The target is a DNA-binding protein inhibitor Id-2-related protein from Gammaproteobacteria.

Target sequence: MPFSSDHIDELNLLAMFDLSSAQEGLKVHQHSAAPEMVIAAERLHQKGLITQKDGGYLTSLGSETAEHAQRVLSVLTS

Starting minibinder: GPKARKVILKAKKEGGKWFLDVFIVVDPEDFDEDYKEELKELPPEFIQVDPDGIVSITMRWRALSKEEALEELEYYLEEFPDAIEEVKINLN

Computed backbone of the complex, before any changes:
Amino acid sequence: MPFSSDHIDELNLLAMFDLSSAQEGLKVHQHSAAPEMVIAAERLHQKGLITQKDGGYLTSLGSETAEHAQRVLSVLTS
Amino acid sequence: GPKARKVILKAKKEGGKWFLDVFIVVDPEDFDEDYKEELKELPPEFIQVDPDGIVSITMRWRALSKEEALEELEYYLEEFPDAIEEVKINLN
């Protein structure tokens, strides 16, 4: 399968960002968030897609990637 | 921790999503090193400098749950305990 469960967790997190608002960040809290979301945020940060280990803002690469992820989601759910 | 002149915190639910809106006013002469590092991670359009050199910062954080919005609120209450001017909570 081309997408692993780790990829899906990362795609889900990228899809949660509001691309229409540059001032909206996201925070994933280590103690109350689902463990897979905490780990997904760390992986997105390691890949240079978000500014902080627990979320923050999309980087330029993160915004480009999130736009594609959200477009895929929109088509598949239509 | 950093010294702020004013902190306004609004935890709210909009469109089925949970947010924390944060507004902070600081004097640059009171910046500490940890706060300066956090400012470098913000988009510069969130930061305004008035003619007297006083800095205002506006942020919005989306949380994954109601509980996480409250945890982020608690972070700011603990970080700026003497500068809180307003706290609003409307998560339902």
């Amino acid at each position: 399968m081309p997408f692993s469960s780790d990829h899906i967790d990362e795609l889900n997190l990228l899809a949660m960002f509001d691309l229409s608002s540059a001032q909206e960040g996201l925070k994933v809290h280590q103690h109350s968030a689902a463990p897979e979301m905490v780990i997904a945020a760390e992986r997105l940060h390691q890949k240079g897609l978000i500014t902080q280990k627990d979320g923050g803002y999309l980087t330029s690469l993160g915004s480009e990637t999130a736009e594609h992820a959200q477009r895929v989601l929109s088509v598949l759910t239509s | 921790g950093p010294k702020a002149r004013k902190v306004i915190l609004k935890a709210k639910k909009e469109g089925g999503k949970w947010f924390l809106d944060v507004f902070i006013v600081v004097d640059p002469e009171d910046f500490d090193e940890d706060y300066k590092e956090e400012l470098k991670e913000l988009p510069p359009e969130f930061i305004q400098v008035d003619p007297d050199g006083i800095v205002s910062i506006t942020m919005r954080w989306r949380a994954l749950s109601k509980e996480e919005a409250l945890e982020e609120l608690e972070y700011y209450l603990e970080e700026f305990p003497d500068a809180i001017e307003e706290v609003k909570i409307n998560l339902n």

All structures and changes in binding described here are computational predictions, and none has been confirmed by measurement.

With the starting design as the template, the first variant changes binder tryptophan 61 to aspartate and glutamate 71 to asparagine. Trp61, on strand 4, lies against the target's Gly25, Leu26, Lys27, Gly56 and Tyr57, while Glu71, on helix 2, touches His29 and hydrogen-bonds to Ser32. The variant ranks far worse. It has no reliable modelled position on the target. Replacing a broad aromatic ring with a small charged group is a plausible cause, but the two mutations are not separated here.

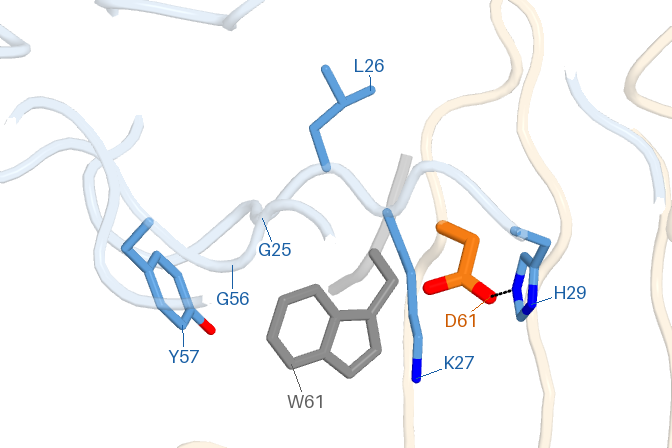
Tryptophan 61 to aspartate near target Gly25, Leu26, Lys27 and Tyr57, with the old side chain gray, the new one orange and target residues blue. Throughout, dashed lines are the polar contacts of just the one model drawn; the discussion ignores those that don't recur across predictions.

Binder glutamate 68 to arginine alters a helix 2 residue that rests on the target's His29, Ser32 and Ala33, its side chain hydrogen-bonded to the His29 backbone. The mutation is predicted to destabilize the complex. No dependable binding geometry emerges, so it is only an inference that arginine, a hydrogen-bond donor, cannot stand in for an accepting carboxylate.

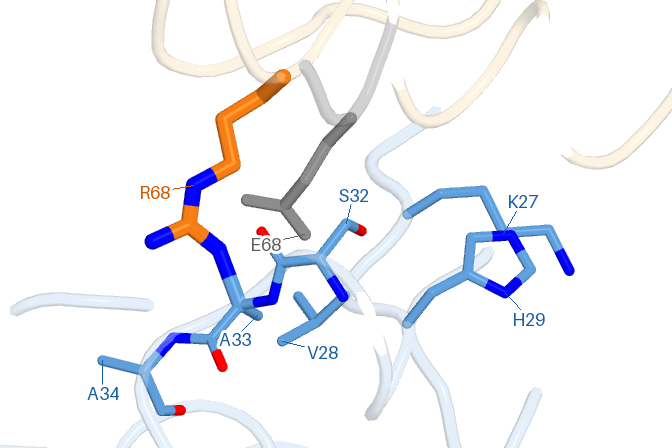
Glutamate 68 to arginine beside target His29, Ser32 and Ala33.

In a binder loop, glutamate 41 to aspartate comes together with phenylalanine 46 to asparagine. Glu41 hydrogen-bonds to target Gln52, and Phe46 covers target Ala22, Gln23 and Tyr57. This variant is superior by the score and becomes the template. Asp41 now meets target Thr51, while Asn46 stays against Gln23 and hydrogen-bonds to Tyr57. Binder Glu45 also reaches Gln23. A small amide may suit this partly polar patch better than a phenyl ring, though either mutation could supply the gain.

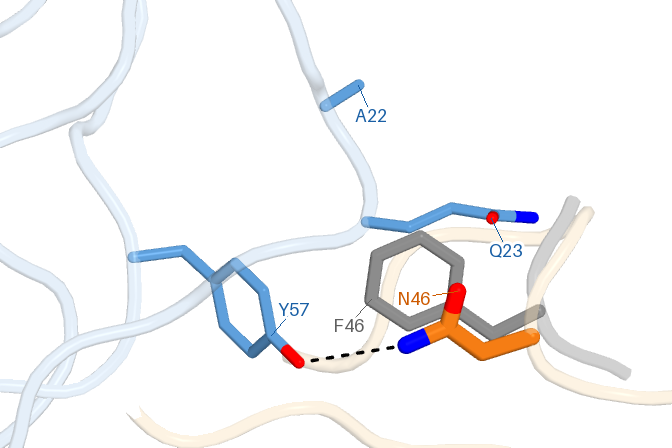
Phenylalanine 46 to asparagine among target Ala22, Gln23 and Tyr57.

Glutamate 68 to phenylalanine puts a ring where the binder's carboxylate bonds to the backbone of target His29. The result ranks worse than the template. Phe68 still contacts His29, Ser32 and Ala33 and keeps the hydrogen bond made by its own main chain, but the side-chain bond is gone, as is the one between binder Asn46 and target Tyr57. Covering this target loop apparently does not make up for the missing polar interaction.

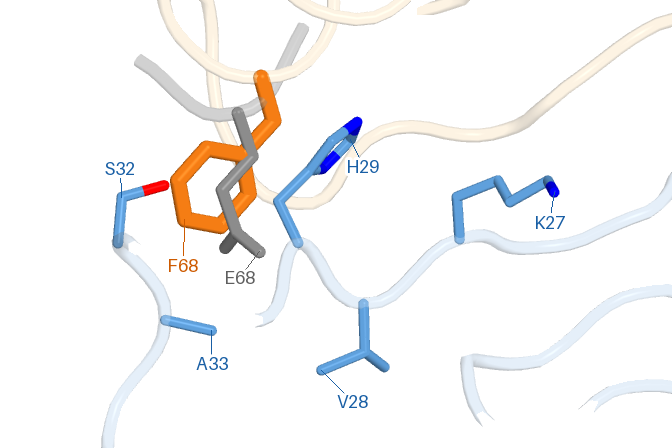
Glutamate 68 to phenylalanine, with target His29, Ser32 and Ala33.

Leucine 42 to alanine trims a binder loop residue that leans on target Tyr57. The change is predicted to stabilize the complex and is carried forward. Ala42 still touches Tyr57, while binder Pro43 gains contact with target Ala22 and binder Asn46 a hydrogen bond to Gln23. The smaller side chain probably lets the loop settle more closely onto the target.

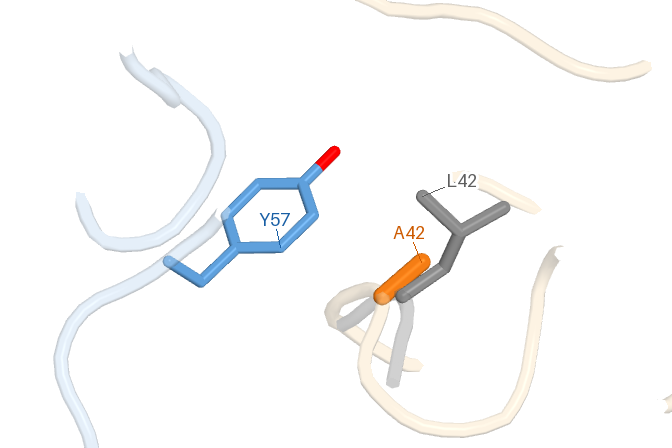
Leucine 42 to alanine next to target Tyr57.

The next variant combines binder aspartate 41 to asparagine with arginine 62 to methionine. Asp41 touches target Thr51. Arg62, on strand 4, pairs through its main chain with target Gly25 and Lys27, contacts Met16 and Leu26, and hydrogen-bonds through its side chain to the Met16 backbone. By the score, the pair is inferior. Asn41 keeps Thr51, and Met62 preserves the strand pairing and packing while adding target Phe17. Methionine cannot donate the bond to Met16, however, which passes to binder Lys17. That may be the cost, although the loss of charge at position 41 could contribute.

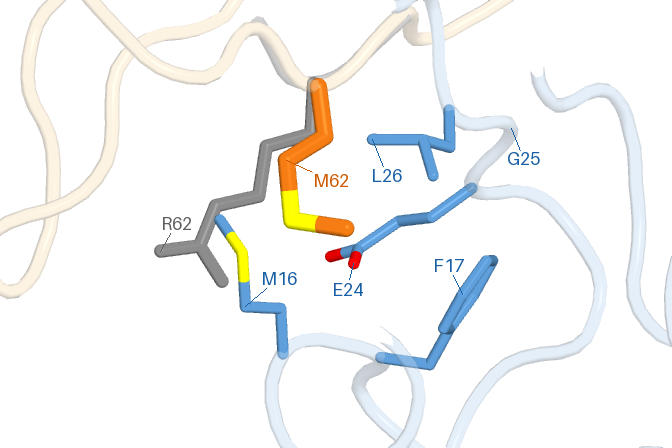
Arginine 62 to methionine near target Met16, Phe17 and Leu26.

Aspartate 41 to glutamine and alanine 42 to phenylalanine enlarge neighbouring binder residues that contact target Thr51 and Tyr57, respectively. Together they rank worse. Gln41 only grazes Thr51, Gln52 and Tyr57, and Phe42 finds no partner beyond the Tyr57 that alanine already reaches. This fits a preference for short side chains here, without showing which mutation matters more.

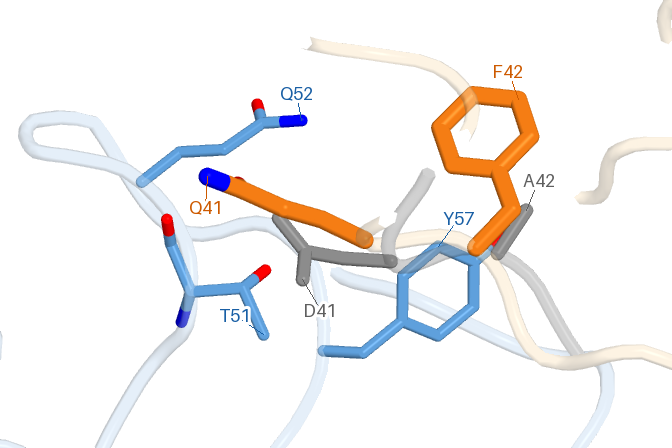
Aspartate 41 to glutamine and alanine 42 to phenylalanine, with target Thr51, Gln52 and Tyr57.

Valine 55 to isoleucine adds a methyl group to a residue on binder strand 4 that has no persistent contact with the target. The ranking is essentially unchanged, and the template keeps valine. Ile55 also stays out of the interface, and its similar branched shape is presumably easy for the strand to accommodate.

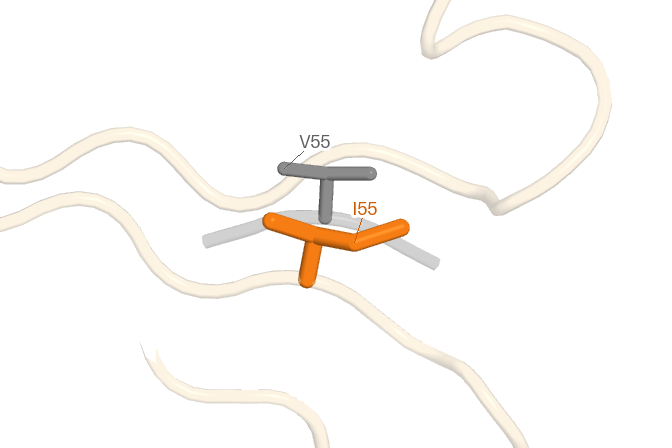
Valine 55 to isoleucine, with no target residue near enough to draw.

Binder glutamate 68 to leucine replaces a side chain that, in this template, touches target His29 and Ala33 and bonds to the His29 backbone. The mutation is predicted to destabilize the complex severely. Leu68 fits against His29, Ser32 and Ala33 but makes no hydrogen bond. Arginine, phenylalanine and leucine all lack glutamate's acceptor oxygens, a likely common cause, though the contacts do not clearly explain why leucine costs so much.

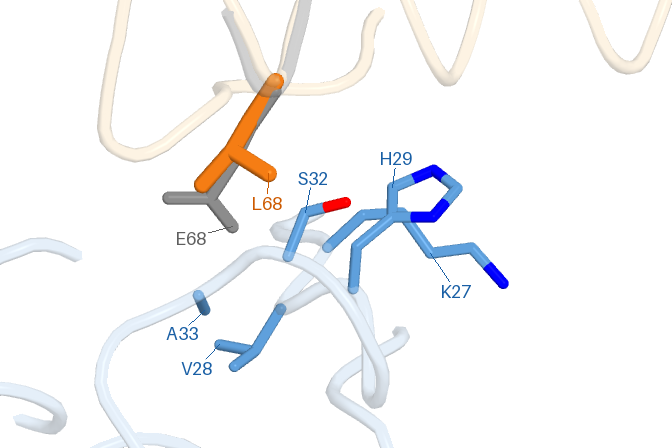
Glutamate 68 to leucine alongside target His29, Ser32 and Ala33.

Proline 43 to arginine is paired with arginine 60 to serine. The binder's loop residue Pro43 sits against target Ala22, Gln23 and Tyr57, and Arg60, on strand 4, lies along target Glu24 while pairing with the Gly25 backbone. This variant is far inferior by the score. Arg43 retains Tyr57 and bonds to the Ala22 backbone, and Ser60 keeps only the strand pairing. Binder Asp41 trades target Thr51 for a salt bridge to Lys27 and a hydrogen bond to Gln52, while binder Ala42 and Glu45 lose their packing. The new polar bonds seem not to repay the loss of proline's rigidity, of the contact with Glu24, or of both.

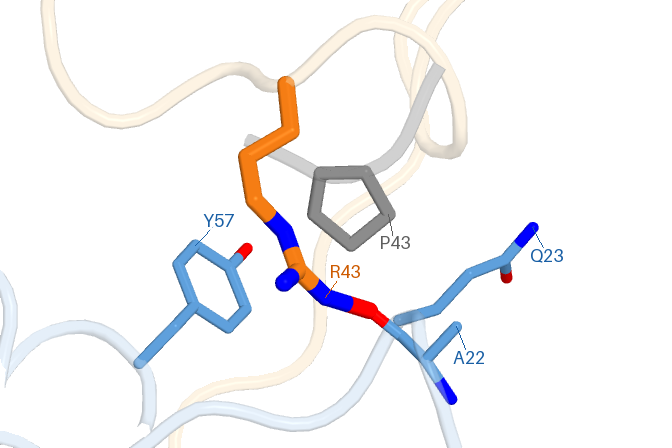
Proline 43 to arginine beside target Ala22, Gln23 and Tyr57.

Arginine 62 to tyrosine exchanges the binder side chain that contacts target Met16 and Leu26 and bonds to the Met16 backbone. It ranks worse. Tyr62 keeps the strand pairing and Leu26 but leaves Met16 for target Asp18 and Glu24, hydrogen-bonding to the latter. Glu24 gains a salt bridge with binder Arg60 and loses contact with binder Phe19. Binder Lys17 again takes over the Met16 bond, apparently an inadequate substitute for arginine.

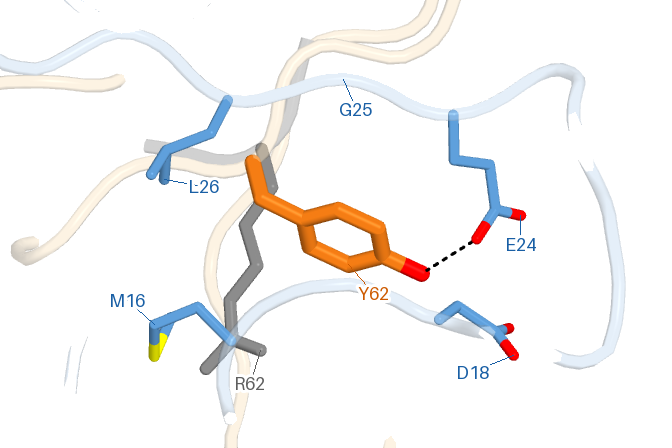
Arginine 62 to tyrosine among target Met16, Asp18, Glu24 and Leu26.

Arginine 62 to asparagine places a short polar group at the same binder site, where arginine reaches target Met16. The predicted effect is to destabilize the complex. Asn62 maintains the strand pairing and hydrogen-bonds to target Glu24, leaving Met16 to binder Lys17. With hydrophobic, aromatic and small polar replacements all falling behind, arginine's long reach to that backbone looks like the useful feature.

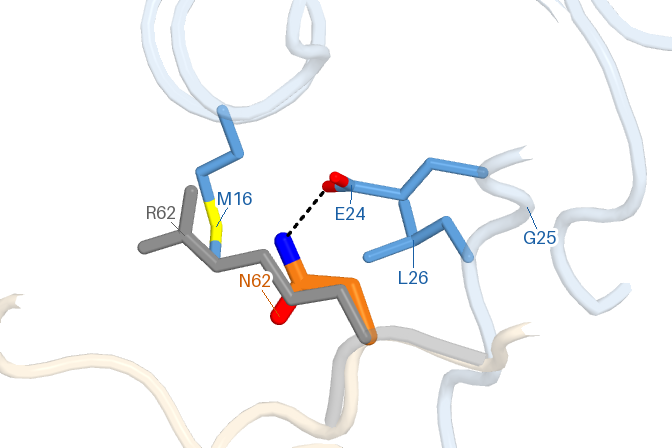
Arginine 62 to asparagine, with target Met16, Glu24 and Leu26.

Another variant joins phenylalanine 19 to histidine, on binder strand 2, with glutamate 45 to tyrosine in the loop. Phe19 contacts target Glu24, and Glu45 the adjacent Gln23. The combination ranks much worse. The binder cannot be placed on the target with confidence, so there are no new contacts to explain the drop or to assign it to either mutation.

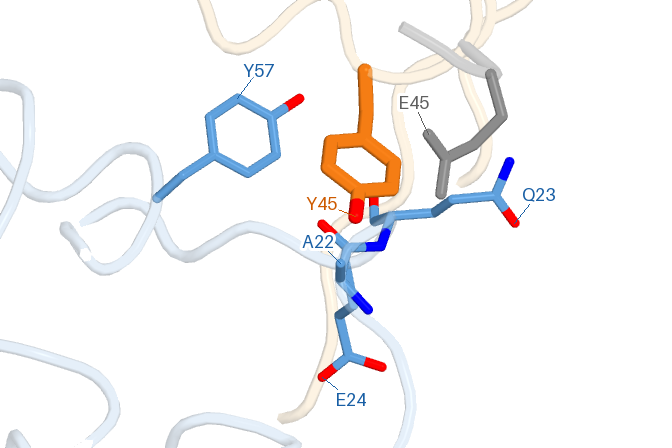
Glutamate 45 to tyrosine near target Ala22, Gln23, Glu24 and Tyr57, with the variant superimposed on the template's pose.

Glutamate 72 to threonine shortens a residue on binder helix 2 that both rests against target His29 and hydrogen-bonds to it. The variant scores as inferior to the template. Thr72 keeps the hydrogen bond but loses the packing, and new bonds from binder Glu68 to target Ser32 and Ala33 do not compensate. Glutamate's length and charge may both matter, and threonine is also generally less comfortable in a helix.

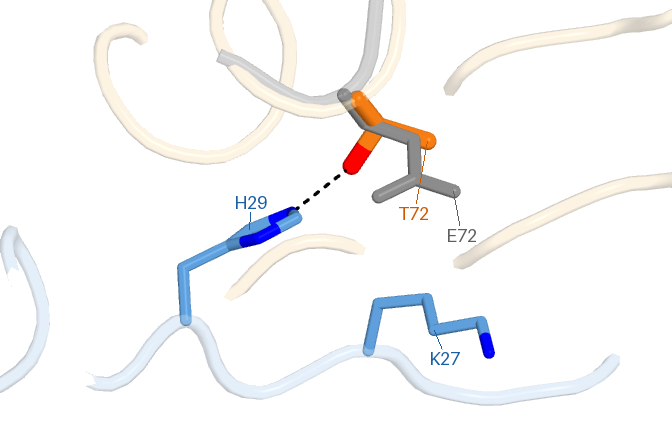
Glutamate 72 to threonine next to target Lys27 and His29.

Alanine 63 to leucine enlarges a binder residue just past strand 4 that only brushes target Lys27. This variant ranks better and becomes the template. Leu63 makes a fuller contact with Lys27, binder Glu72 also closes against that lysine, and binder Glu71 exchanges packing for a hydrogen bond with target His29. Lysine has a long hydrocarbon stem beneath its charge, which probably gives leucine a suitable surface to cover.

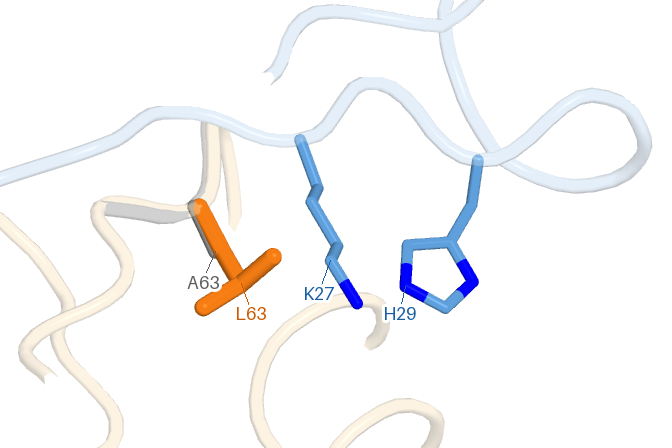
Alanine 63 to leucine, with target Lys27 and His29.

Valine 55 to leucine returns to the binder strand position that makes no lasting contact with the target. It is predicted to destabilize the complex. Leu55 does not engage the target either, so the contacts offer no explanation. One possibility is that the binder's fold prefers the beta branching shared by valine and isoleucine.

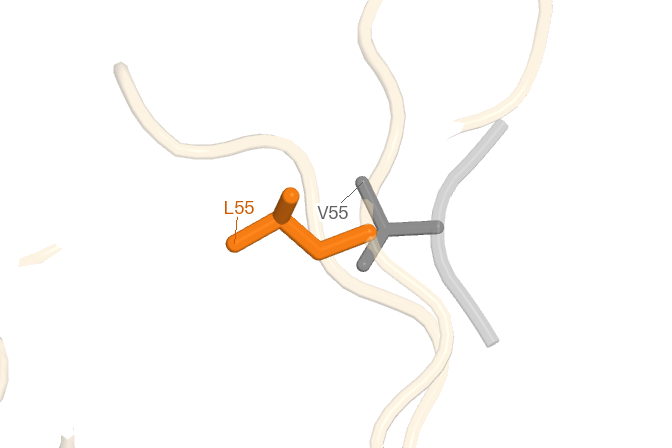
Valine 55 to leucine, with no target residue within drawing range.

Tryptophan 61 to aspartate, now on its own, removes the binder ring that spans the target's Gly25 to Lys27 strand and its Gly56 and Tyr57 loop. The mutant is inferior by the score. Asp61 makes only glancing contact with Gly25, Leu26 and Tyr57, suggesting that this site needs a large, mostly nonpolar surface. The penalty is less severe than when Glu71 changes too, but the templates differ, so the difference cannot be assigned to that residue.

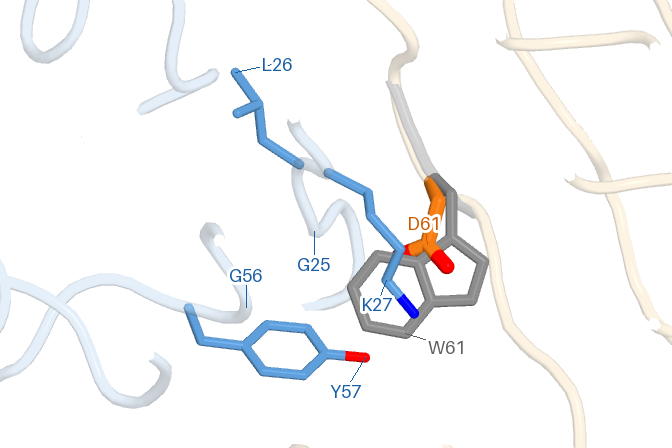
Tryptophan 61 to aspartate among target Gly25, Leu26, Lys27, Gly56 and Tyr57.

Glutamate 72 to methionine neutralizes a binder residue that now contacts target Lys27 and His29, with a salt bridge to the first and a hydrogen bond to the second. The variant ranks worse. Met72 still touches Lys27 but loses the salt bridge and all contact with His29. Taken with the threonine result, this suggests that the position needs both reach and a polar, preferably acidic, tip.

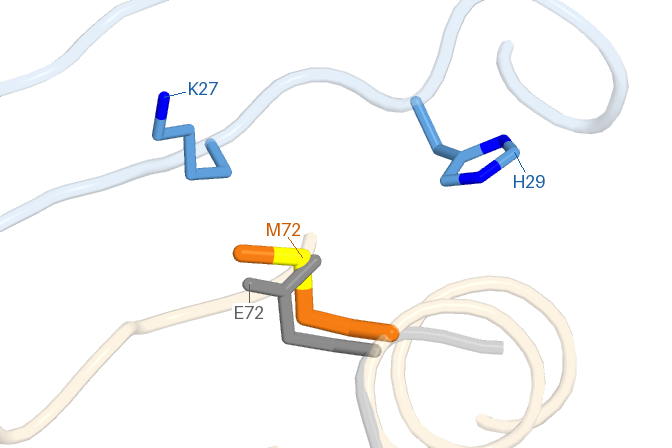
Glutamate 72 to methionine beside target Lys27 and His29.

The best design overall carries glutamate 41 to aspartate, leucine 42 to alanine, phenylalanine 46 to asparagine and alanine 63 to leucine. It ranks far better than the start, and its interface is predicted with confidence.

Its sequence is: GPKARKVILKAKKEGGKWFLDVFIVVDPEDFDEDYKEELKDAPPENIQVDPDGIVSITMRWRLLSKEEALEELEYYLEEFPDAIEEVKINLN

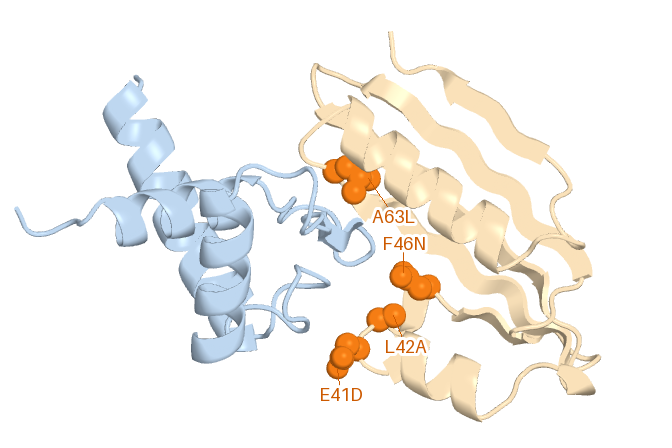
The whole final complex, with the target pale blue, the binder pale orange and the side chains that differ from the start as orange spheres.

For this target, the predictions favor a binder whose strand 4 pairs with the backbone of target Gly25 and Lys27 through positions 60 and 62. That pairing survives several unfavorable mutations, so the side chains appear to matter as well: a broad aromatic Trp61 between the target strand and Tyr57, a long hydrogen-bond donor, Arg62, reaching the Met16 backbone, and a hydrophobic Leu63 along Lys27. On binder helix 2, they favor glutamates, with Glu68 bonding to the backbone of target His29 and Glu72 bridging His29 and Lys27. Binder Glu71 bonds to target His29 and Ser32, though it is never changed alone.

In the binder loop facing target Gln23, Thr51 and Tyr57, the predictions prefer compact residues, namely Ala42 and, as a pair, Asp41 and Asn46. Keeping binder Phe19, Pro43, Glu45 and Arg60 is also favored, on the evidence of double mutations only. The changes they disfavor are adding bulk to that loop, replacing the helix carboxylates at 68 or 72, giving up arginine at 62, putting a small acid at 61, and using leucine at 55, even though that position lies outside the interface.